# Changing a minibinder against glycine cleavage system H protein

A phenylalanine on a strand, with valines and acidic side chains around it, is the most distinctive residue of this site on glycine cleavage system H protein. The starting binder has 64 residues and meets the site with two helices. Every structure and outcome here is computed, and none comes from a measurement.

Target sequence: MSLPKDLLYTEEHEWVKADDGSYVIGITDFAQDQLGDIVFVELPEVGDTVTKGDSIGSIESVKTVSDFYAPVTGKVVAVNETLEDEPELINSNPYDTGWILKLEEVEEADVKALLSSDDYEKVLD

Starting binder: QSLRAQGVTLAQLAEIRRRLGRRAYAEWRRRSAGMSRRAARRLKKRLIRDVKRQFRELREAFDA

A model of the two together, with the target as the first chain:
């Protein structure tokens, strides 16, 4: 699966999509492939303020549990509640129906520090 | 001996874990309807922690 070019990325394999003042967040195709079959997602709470680098949830596969980190500082305005019943959407469609949370009131300096798709490709080696 | 040696597959473990997770979220939605946000959050954390513990024990039995 090719990397979407209109997204921003972290070295921890999160993606960020800017959407008119809000930011949608998930994990990359590389991350879901490394984890294997995802069986549970612990979502953050709507209304929480998160700080870049904080553990804000977890993603569990049959093999392991991985922390999910905030790529940018902001306020949680939505979570993908479908993942409570269908966590495997992250495996099958990580960049669309497998989105995890949305942030607003995001710190712009944190956005400027994110990786382009080209720079993230260099991390994958 | 181990659950794997008794014929339990990784796919069966995955389905069990997904079912435990769905049950925990369904129970949380039912019980939290009249709670404060703080109490509902505490209940959710407890239910999720209990599922994580149950599955960790199951994974250990699978590999034993």
């Amino acid at each position: 699966m090719s990397l979407p070019k209109d997204l921003l990325y972290t070295e921890e394999h999160e993606w960020v999509k800017a959407d008119d003042g809000s930011y949608v967040i998930g994990i990359t195709d590389f991350a879901q492939d490394q984890l294997g079959d995802i069986v549970f997602v612990e979502l953050p709470e709507v209304g929480d303020t998160v700080t870049k680098g904080d553990s804000i949830g977890s993603i569990e596969s049959v093999k392991t549990v991985s922390d999910f980190y905030a790529p940018v500082t902001g306020k949680v305005v939505a979570v993908n509640e479908t993942l409570e019943d269908e966590p495997e959407l992250i495996n099958s469609n990580p960049y669309d129906t497998g989105w995890i949370l949305k942030l607003e009131e995001v710190e712009e300096a944190d956005v400027k520090a994110l990786l382009s798709s080209d720079d993230y490709e260099k991390v994958l080696d | 001996q181990s659950l794997r040696a008794q014929g339990v597959t990784l796919a069966q473990l995955a389905e069990i874990r997904r079912r435990l997770g769905r049950r925990a979220y369904a129970e949380w939605r039912r019980r939290s309807a009249g709670m404060s946000r703080r109490a509902a959050r505490r209940l959710k954390k407890r239910l999720i922690r209990d599922v994580k513990r149950q599955f960790r024990e199951l994974r250990e039995a699978f590999d034993a």

Each variant changes a binder residue and is compared with the baseline, meaning the best design so far.

## Arg37Val

Problem: Binder Arg37, in helix 2, hydrogen bonds to the backbone of target Val46. What happens with valine in its place?

Solution: Computed binding goes down sharply, and no reliable bound arrangement emerges. Valine's side chain cannot donate a hydrogen bond and has no charge to complement this acidic target, and either loss may matter. Arg37 stays.

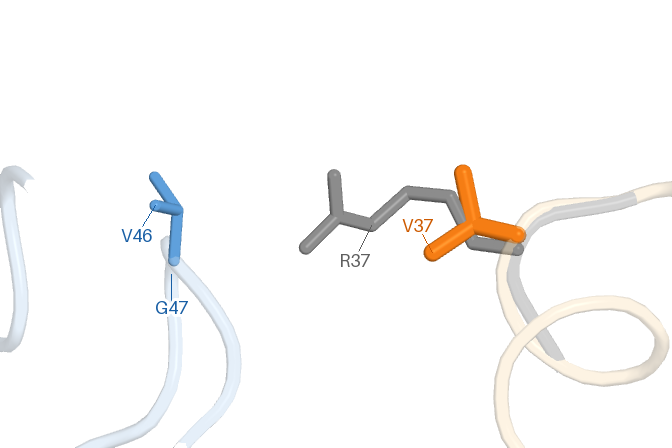
Arg37Val is laid onto the baseline's pose, with the old side chain gray, the new one orange, and target Val46 and Gly47 blue. In every panel, a dashed line is a polar contact in that particular model; the discussion ignores those that don't recur across predictions.

## Arg59Tyr

Problem: In helix 2, binder Arg59 hydrogen bonds to the backbone of target Val62 and Lys63 and rests against the latter. How does tyrosine compare?

Solution: The variant ranks about level, so the baseline stands. Tyrosine lies against target Val62, while binder Arg17 stops packing against target Glu60. The nonpolar contact may offset the lost hydrogen bonds.

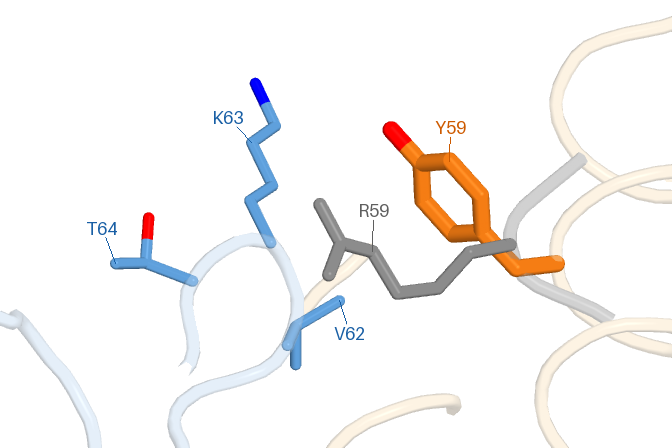
Arg59Tyr is shown with target Val62, Lys63 and Thr64.

## Ala24Met

Problem: Binder Ala24, in helix 1, makes no consistent contact with the target. What does methionine do here?

Solution: Predicted binding is stronger, and Ala24Met joins the baseline. Methionine reaches target Phe40, and binder Arg18 gains packing against target Glu88. The longer, flexible side chain probably helps by covering part of the aromatic ring.

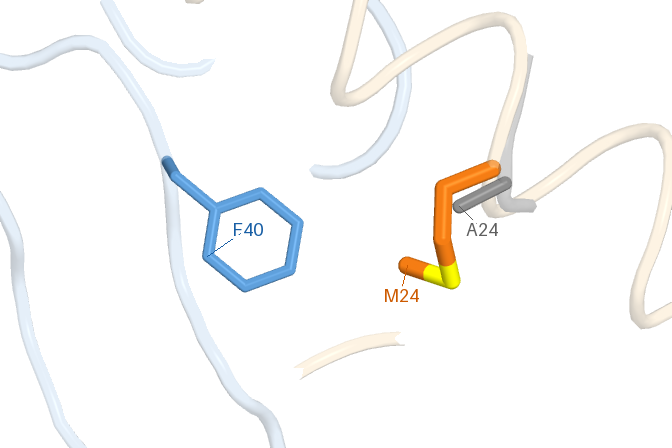
Ala24Met appears beside target Phe40.

## Lys44Met

Problem: Binder Lys44, in helix 2, forms a salt bridge with target Glu45. How does the design fare with methionine?

Solution: It ranks far lower and cannot be placed on the target with confidence. Methionine is similar in length but neutral, which suggests that the charge is what counts here. Lys44 is kept.

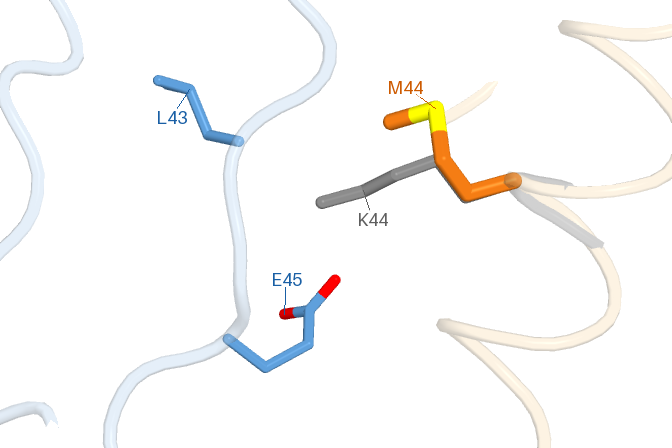
Lys44Met is overlaid on the baseline's pose near target Leu43 and Glu45.

## Leu10Ile

Problem: Binder Leu10, in helix 1, only grazes target Val62. What follows from changing it to its isomer, isoleucine?

Solution: Computed binding holds about steady, and leucine stays. Isoleucine sits more fully against target Val62, but that contact apparently adds little.

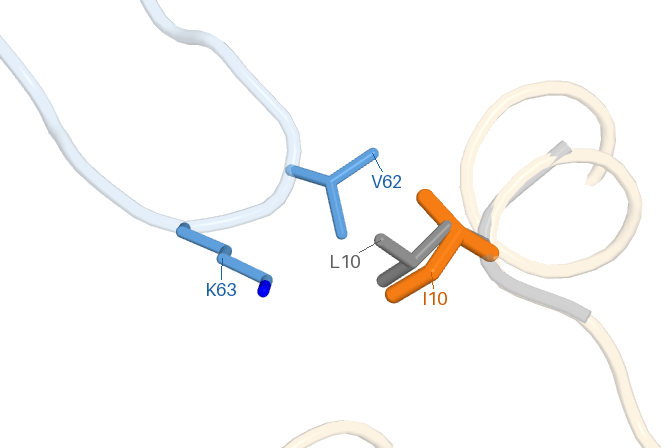
Leu10Ile is drawn with target Val62 and Lys63.

## Phe55Ile

Problem: Binder Phe55, in helix 2, makes only marginal contact with target Glu60. What is the effect of the smaller isoleucine?

Solution: Computed binding goes up, and Phe55Ile is carried forward. Isoleucine packs against target Phe40, as binder Val51 and Lys52 now do too. Binder Arg56 gains a salt bridge with target Glu60, while binder Arg17 loses its bridge to that residue and its packing on both Glu60 and Phe40. Removing the bulky ring may let helix 2 settle more closely over the target's phenylalanine.

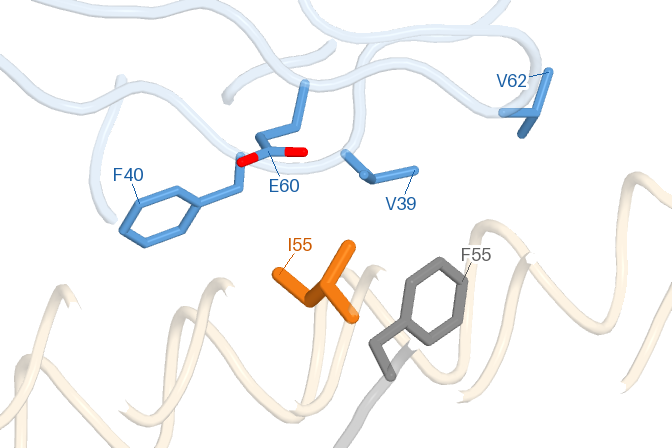
Phe55Ile is shown among target Val39, Phe40, Glu60 and Val62.

## Lys52Met

Problem: Binder Lys52, in helix 2, lies against target Phe40, forms a salt bridge with target Glu42 and hydrogen bonds to target Ser58. What happens with methionine?

Solution: Predicted binding is much weaker, with no dependable placement of the binder. Methionine can imitate lysine's hydrocarbon stem but not its charged tip, so the missing polar bonds are the likely cause. The baseline keeps lysine.

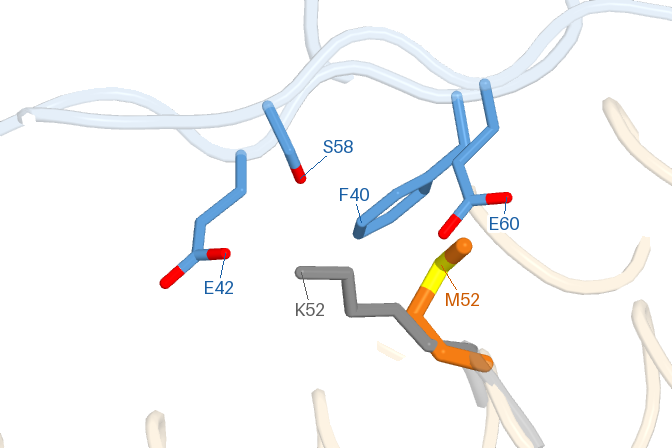
Lys52Met is superimposed on the baseline's pose with target Phe40, Glu42, Ser58 and Glu60.

## Arg41Ala

Problem: From helix 2, binder Arg41 leans on target Glu45 and forms a salt bridge with target Asp48. What does trimming it to alanine do?

Solution: The variant ranks lower and is set aside. Alanine only brushes target Glu45, and the salt bridge is gone. This acidic patch seems to favor a long, positive side chain.

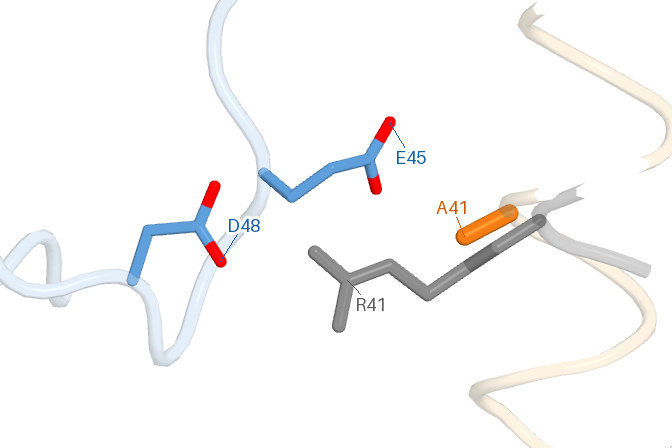
Arg41Ala appears with target Glu45 and Asp48.

## Tyr25Leu

Problem: Binder Tyr25, in helix 1, packs against target Phe40 and Glu84 and hydrogen bonds to the backbone of target Val41. How does leucine fare?

Solution: Computed binding goes far down, and the prediction settles on no convincing complex. Leucine is hydrophobic but lacks both the flat ring and the hydroxyl that can bond to a strand's backbone. Either could matter, and this change does not separate them. Tyr25 remains.

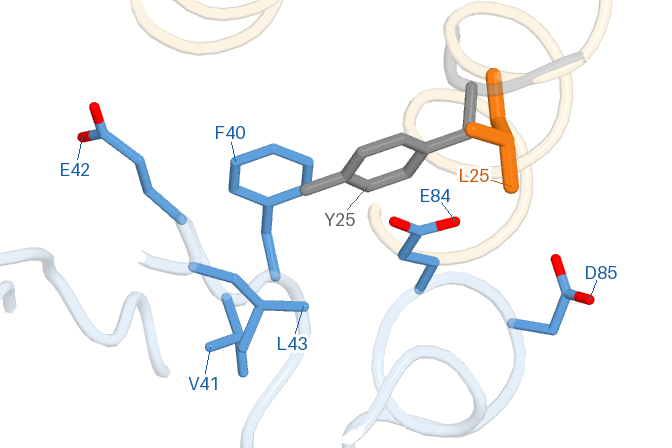
Tyr25Leu is laid onto the baseline's pose among target residues including Phe40, Val41 and Glu84.

## Lys52Asn

Problem: Binder Lys52 engages target Phe40, Glu42 and Ser58. What does the shorter, polar asparagine do in its place?

Solution: It ranks much lower, leaving the baseline as it is. Asparagine just skims target Phe40 and Glu60 and makes neither of lysine's polar bonds. Binder Ile55 also loses its packing on target Phe40, and binder Arg56 its bridge to target Glu60. New contacts, from binder Arg22 to the backbone of target Asp85 and from binder Arg37 to target Gly47, do not compensate. Polarity without reach or charge appears insufficient.

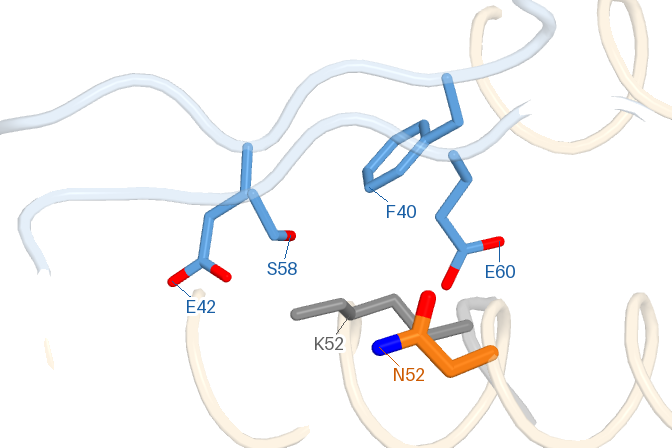
Lys52Asn is drawn with target Phe40, Glu42, Ser58 and Glu60.

## Lys52Leu

Problem: Binder Lys52 combines packing on target Phe40 with polar bonds to target Glu42 and Ser58. How does branched, nonpolar leucine compare?

Solution: Predicted binding is far weaker, and the binder's position becomes uncertain, so lysine stays. Methionine, asparagine and leucine differ in shape and polarity, but all are neutral. That points to a need for a positive charge within reach of target Glu42.

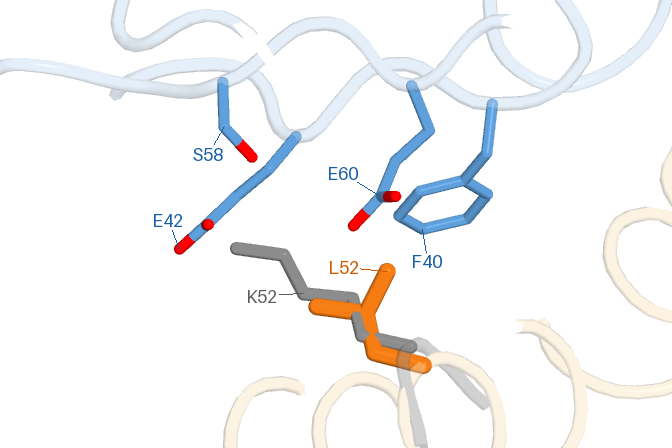
Lys52Leu is overlaid on the baseline's pose beside target Phe40, Glu42, Ser58 and Glu60.

## Arg18Val

Problem: Binder Arg18, in helix 1, packs against target Val39, Pro87 and Glu88. It also forms a salt bridge with that glutamate and hydrogen bonds to the backbone of target Ile38. What does valine do here?

Solution: Computed binding goes down steeply, and the change is dropped. Valine still touches target Val39 and Pro87, and binder Arg22 gains a hydrogen bond to the backbone of target Asp85. The links to target Ile38 and Glu88 vanish, however, which probably explains the fall.

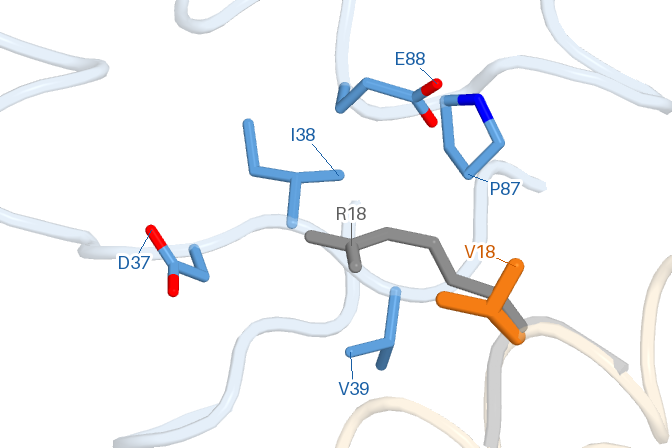
Arg18Val is shown with target Asp37, Ile38, Val39, Pro87 and Glu88.

## Ala14Arg

Problem: Binder Ala14, in helix 1, lightly touches target Val39 and Val62. What happens when it becomes arginine?

Solution: The variant ranks far lower, so alanine stays. Arginine packs against target Asp37 and Val62 and forms a salt bridge with the aspartate, while binder Arg18 loses its packing on target Pro87. These contacts do not readily explain so large a drop. One possibility is that a bulky, charged group is costly to fit beside the target's valines.

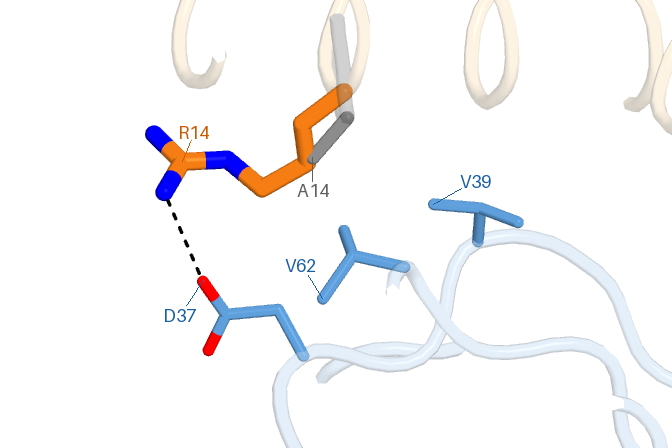
Ala14Arg appears with target Asp37, Val39 and Val62.

## Arg18Ala

Problem: Binder Arg18 spans the target's Ile38 backbone, Val39, Pro87 and Glu88. What is the effect of alanine at this position?

Solution: Predicted binding is much weaker, and no trustworthy complex is found. Like valine, alanine cannot supply the salt bridge or the hydrogen bond, which supports the inference that arginine's long reach and charged end are needed. Arg18 is retained.

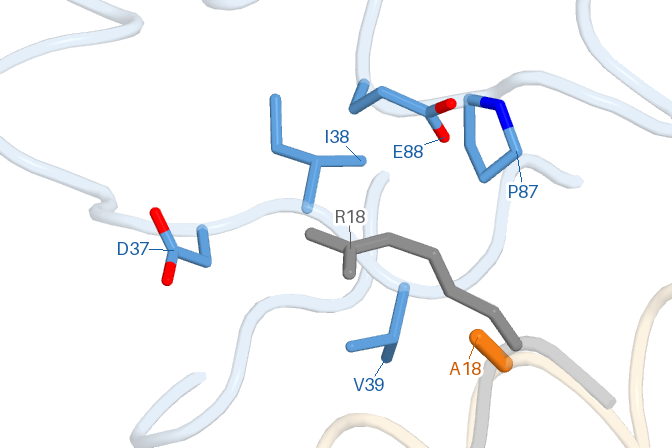
Arg18Ala is superimposed on the baseline's pose with target Asp37, Ile38, Val39, Pro87 and Glu88.

## Arg17Met

Problem: In the current baseline, binder Arg17 of helix 1 rests against target Val39. How does the design respond to methionine?

Solution: Computed binding goes up greatly, and Arg17Met enters the baseline. Methionine packs against target Val39 and Val62, and binder Leu10, Leu13 and Ala14 now also close onto Val62. Binder Arg56 loses its salt bridge with target Glu60. Arg17 has had no salt bridge to the target since Phe55Ile, so the change probably swaps an unpaired charge for a side chain better suited to the valines.

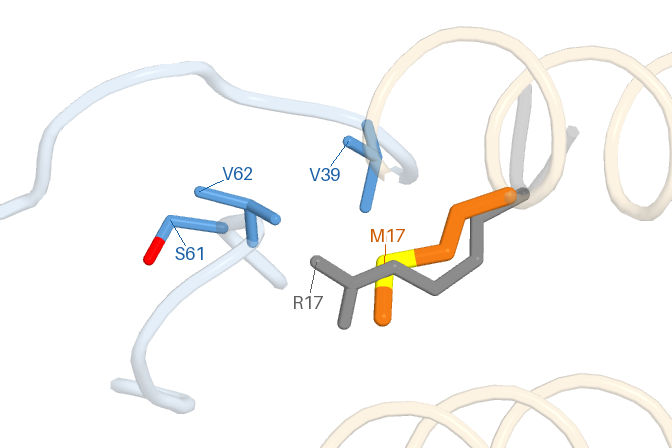
Arg17Met is drawn with target Val39, Ser61 and Val62.

## Arg29Lys

Problem: Binder Arg29, in helix 1, forms salt bridges with target Glu84 and Asp85. How does lysine compare?

Solution: Predicted binding is essentially unchanged, and arginine stays. Lysine keeps the bridge to target Glu84 but not to Asp85, whose backbone gains a hydrogen bond from binder Arg22. Either positive side chain seems adequate here.

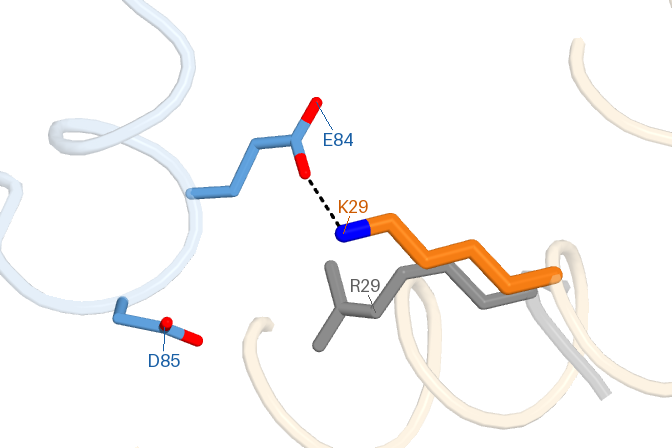
Arg29Lys is shown beside target Glu84 and Asp85.

## Leu10Arg

Problem: Binder Leu10 now packs against target Val62. What does arginine do in its place?

Solution: The variant ranks about the same and is not adopted. Arginine makes only glancing contact with target Val62 and Lys63, and binder Arg59 loses its hydrogen bond to the backbone of that lysine. Since isoleucine also makes little difference, this position probably lies at a tolerant edge of the interface.

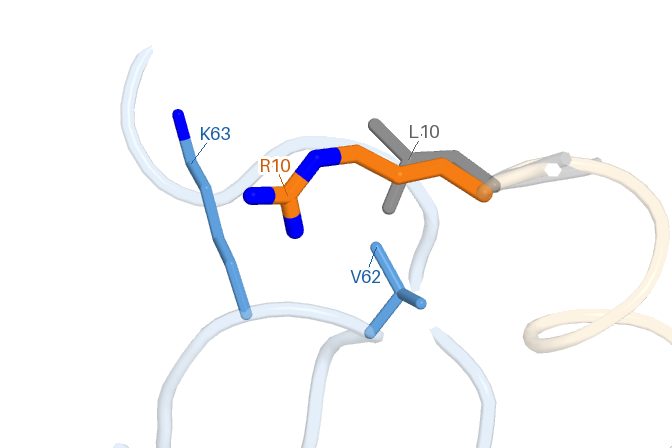
Leu10Arg appears with target Val62 and Lys63.

## The design with Arg17Met, Ala24Met and Phe55Ile

The best design overall carries these three changes. It ranks far higher than the starting binder, and its interface is predicted with confidence.

Final binder: QSLRAQGVTLAQLAEIMRRLGRRMYAEWRRRSAGMSRRAARRLKKRLIRDVKRQIRELREAFDA

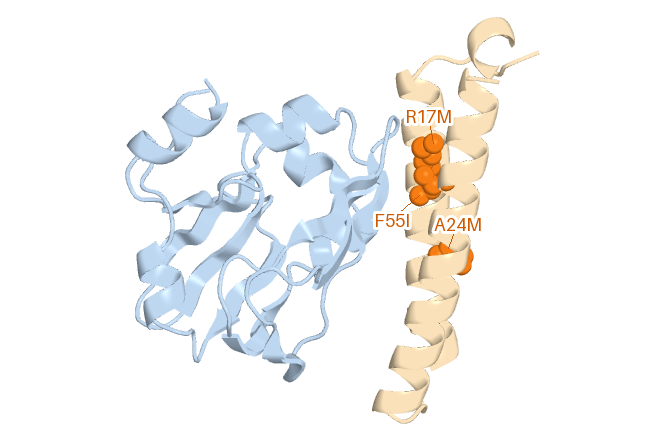
The final complex shows the target in pale blue and the binder in pale orange, with the side chains from Arg17Met, Ala24Met and Phe55Ile as orange spheres.

## What this target wants from a binder

The predictions favor nonpolar cover for target Val39, Phe40 and Val62. Binder Tyr25, Ile48, Val51, Lys52 and Ile55 gather around the phenylalanine, while Met17 spans the valines. Shape matters too, since binder position 55 favors isoleucine over phenylalanine, and position 25 strongly favors tyrosine over leucine. Binder Met24 helps when introduced, although it is not among the final design's steady contacts.

Around this center, the predictions favor long, positive side chains with specific partners: binder Arg18 with target Glu88, binder Arg41 with target Asp48, binder Lys44 with target Glu45, and binder Lys52 with target Glu42. Binder Arg37 is also preferred to valine, though the final contacts do not show why. Binder position 29 accepts arginine or lysine, and positions 10 and 59 tolerate the changes tried.

For strong predicted binding, avoid neutral replacements at binder positions 18, 41, 44 and 52, and keep Tyr25. Avoid arginine at binder positions 14 and 17, facing the target's valines, where the predictions favor alanine and methionine respectively.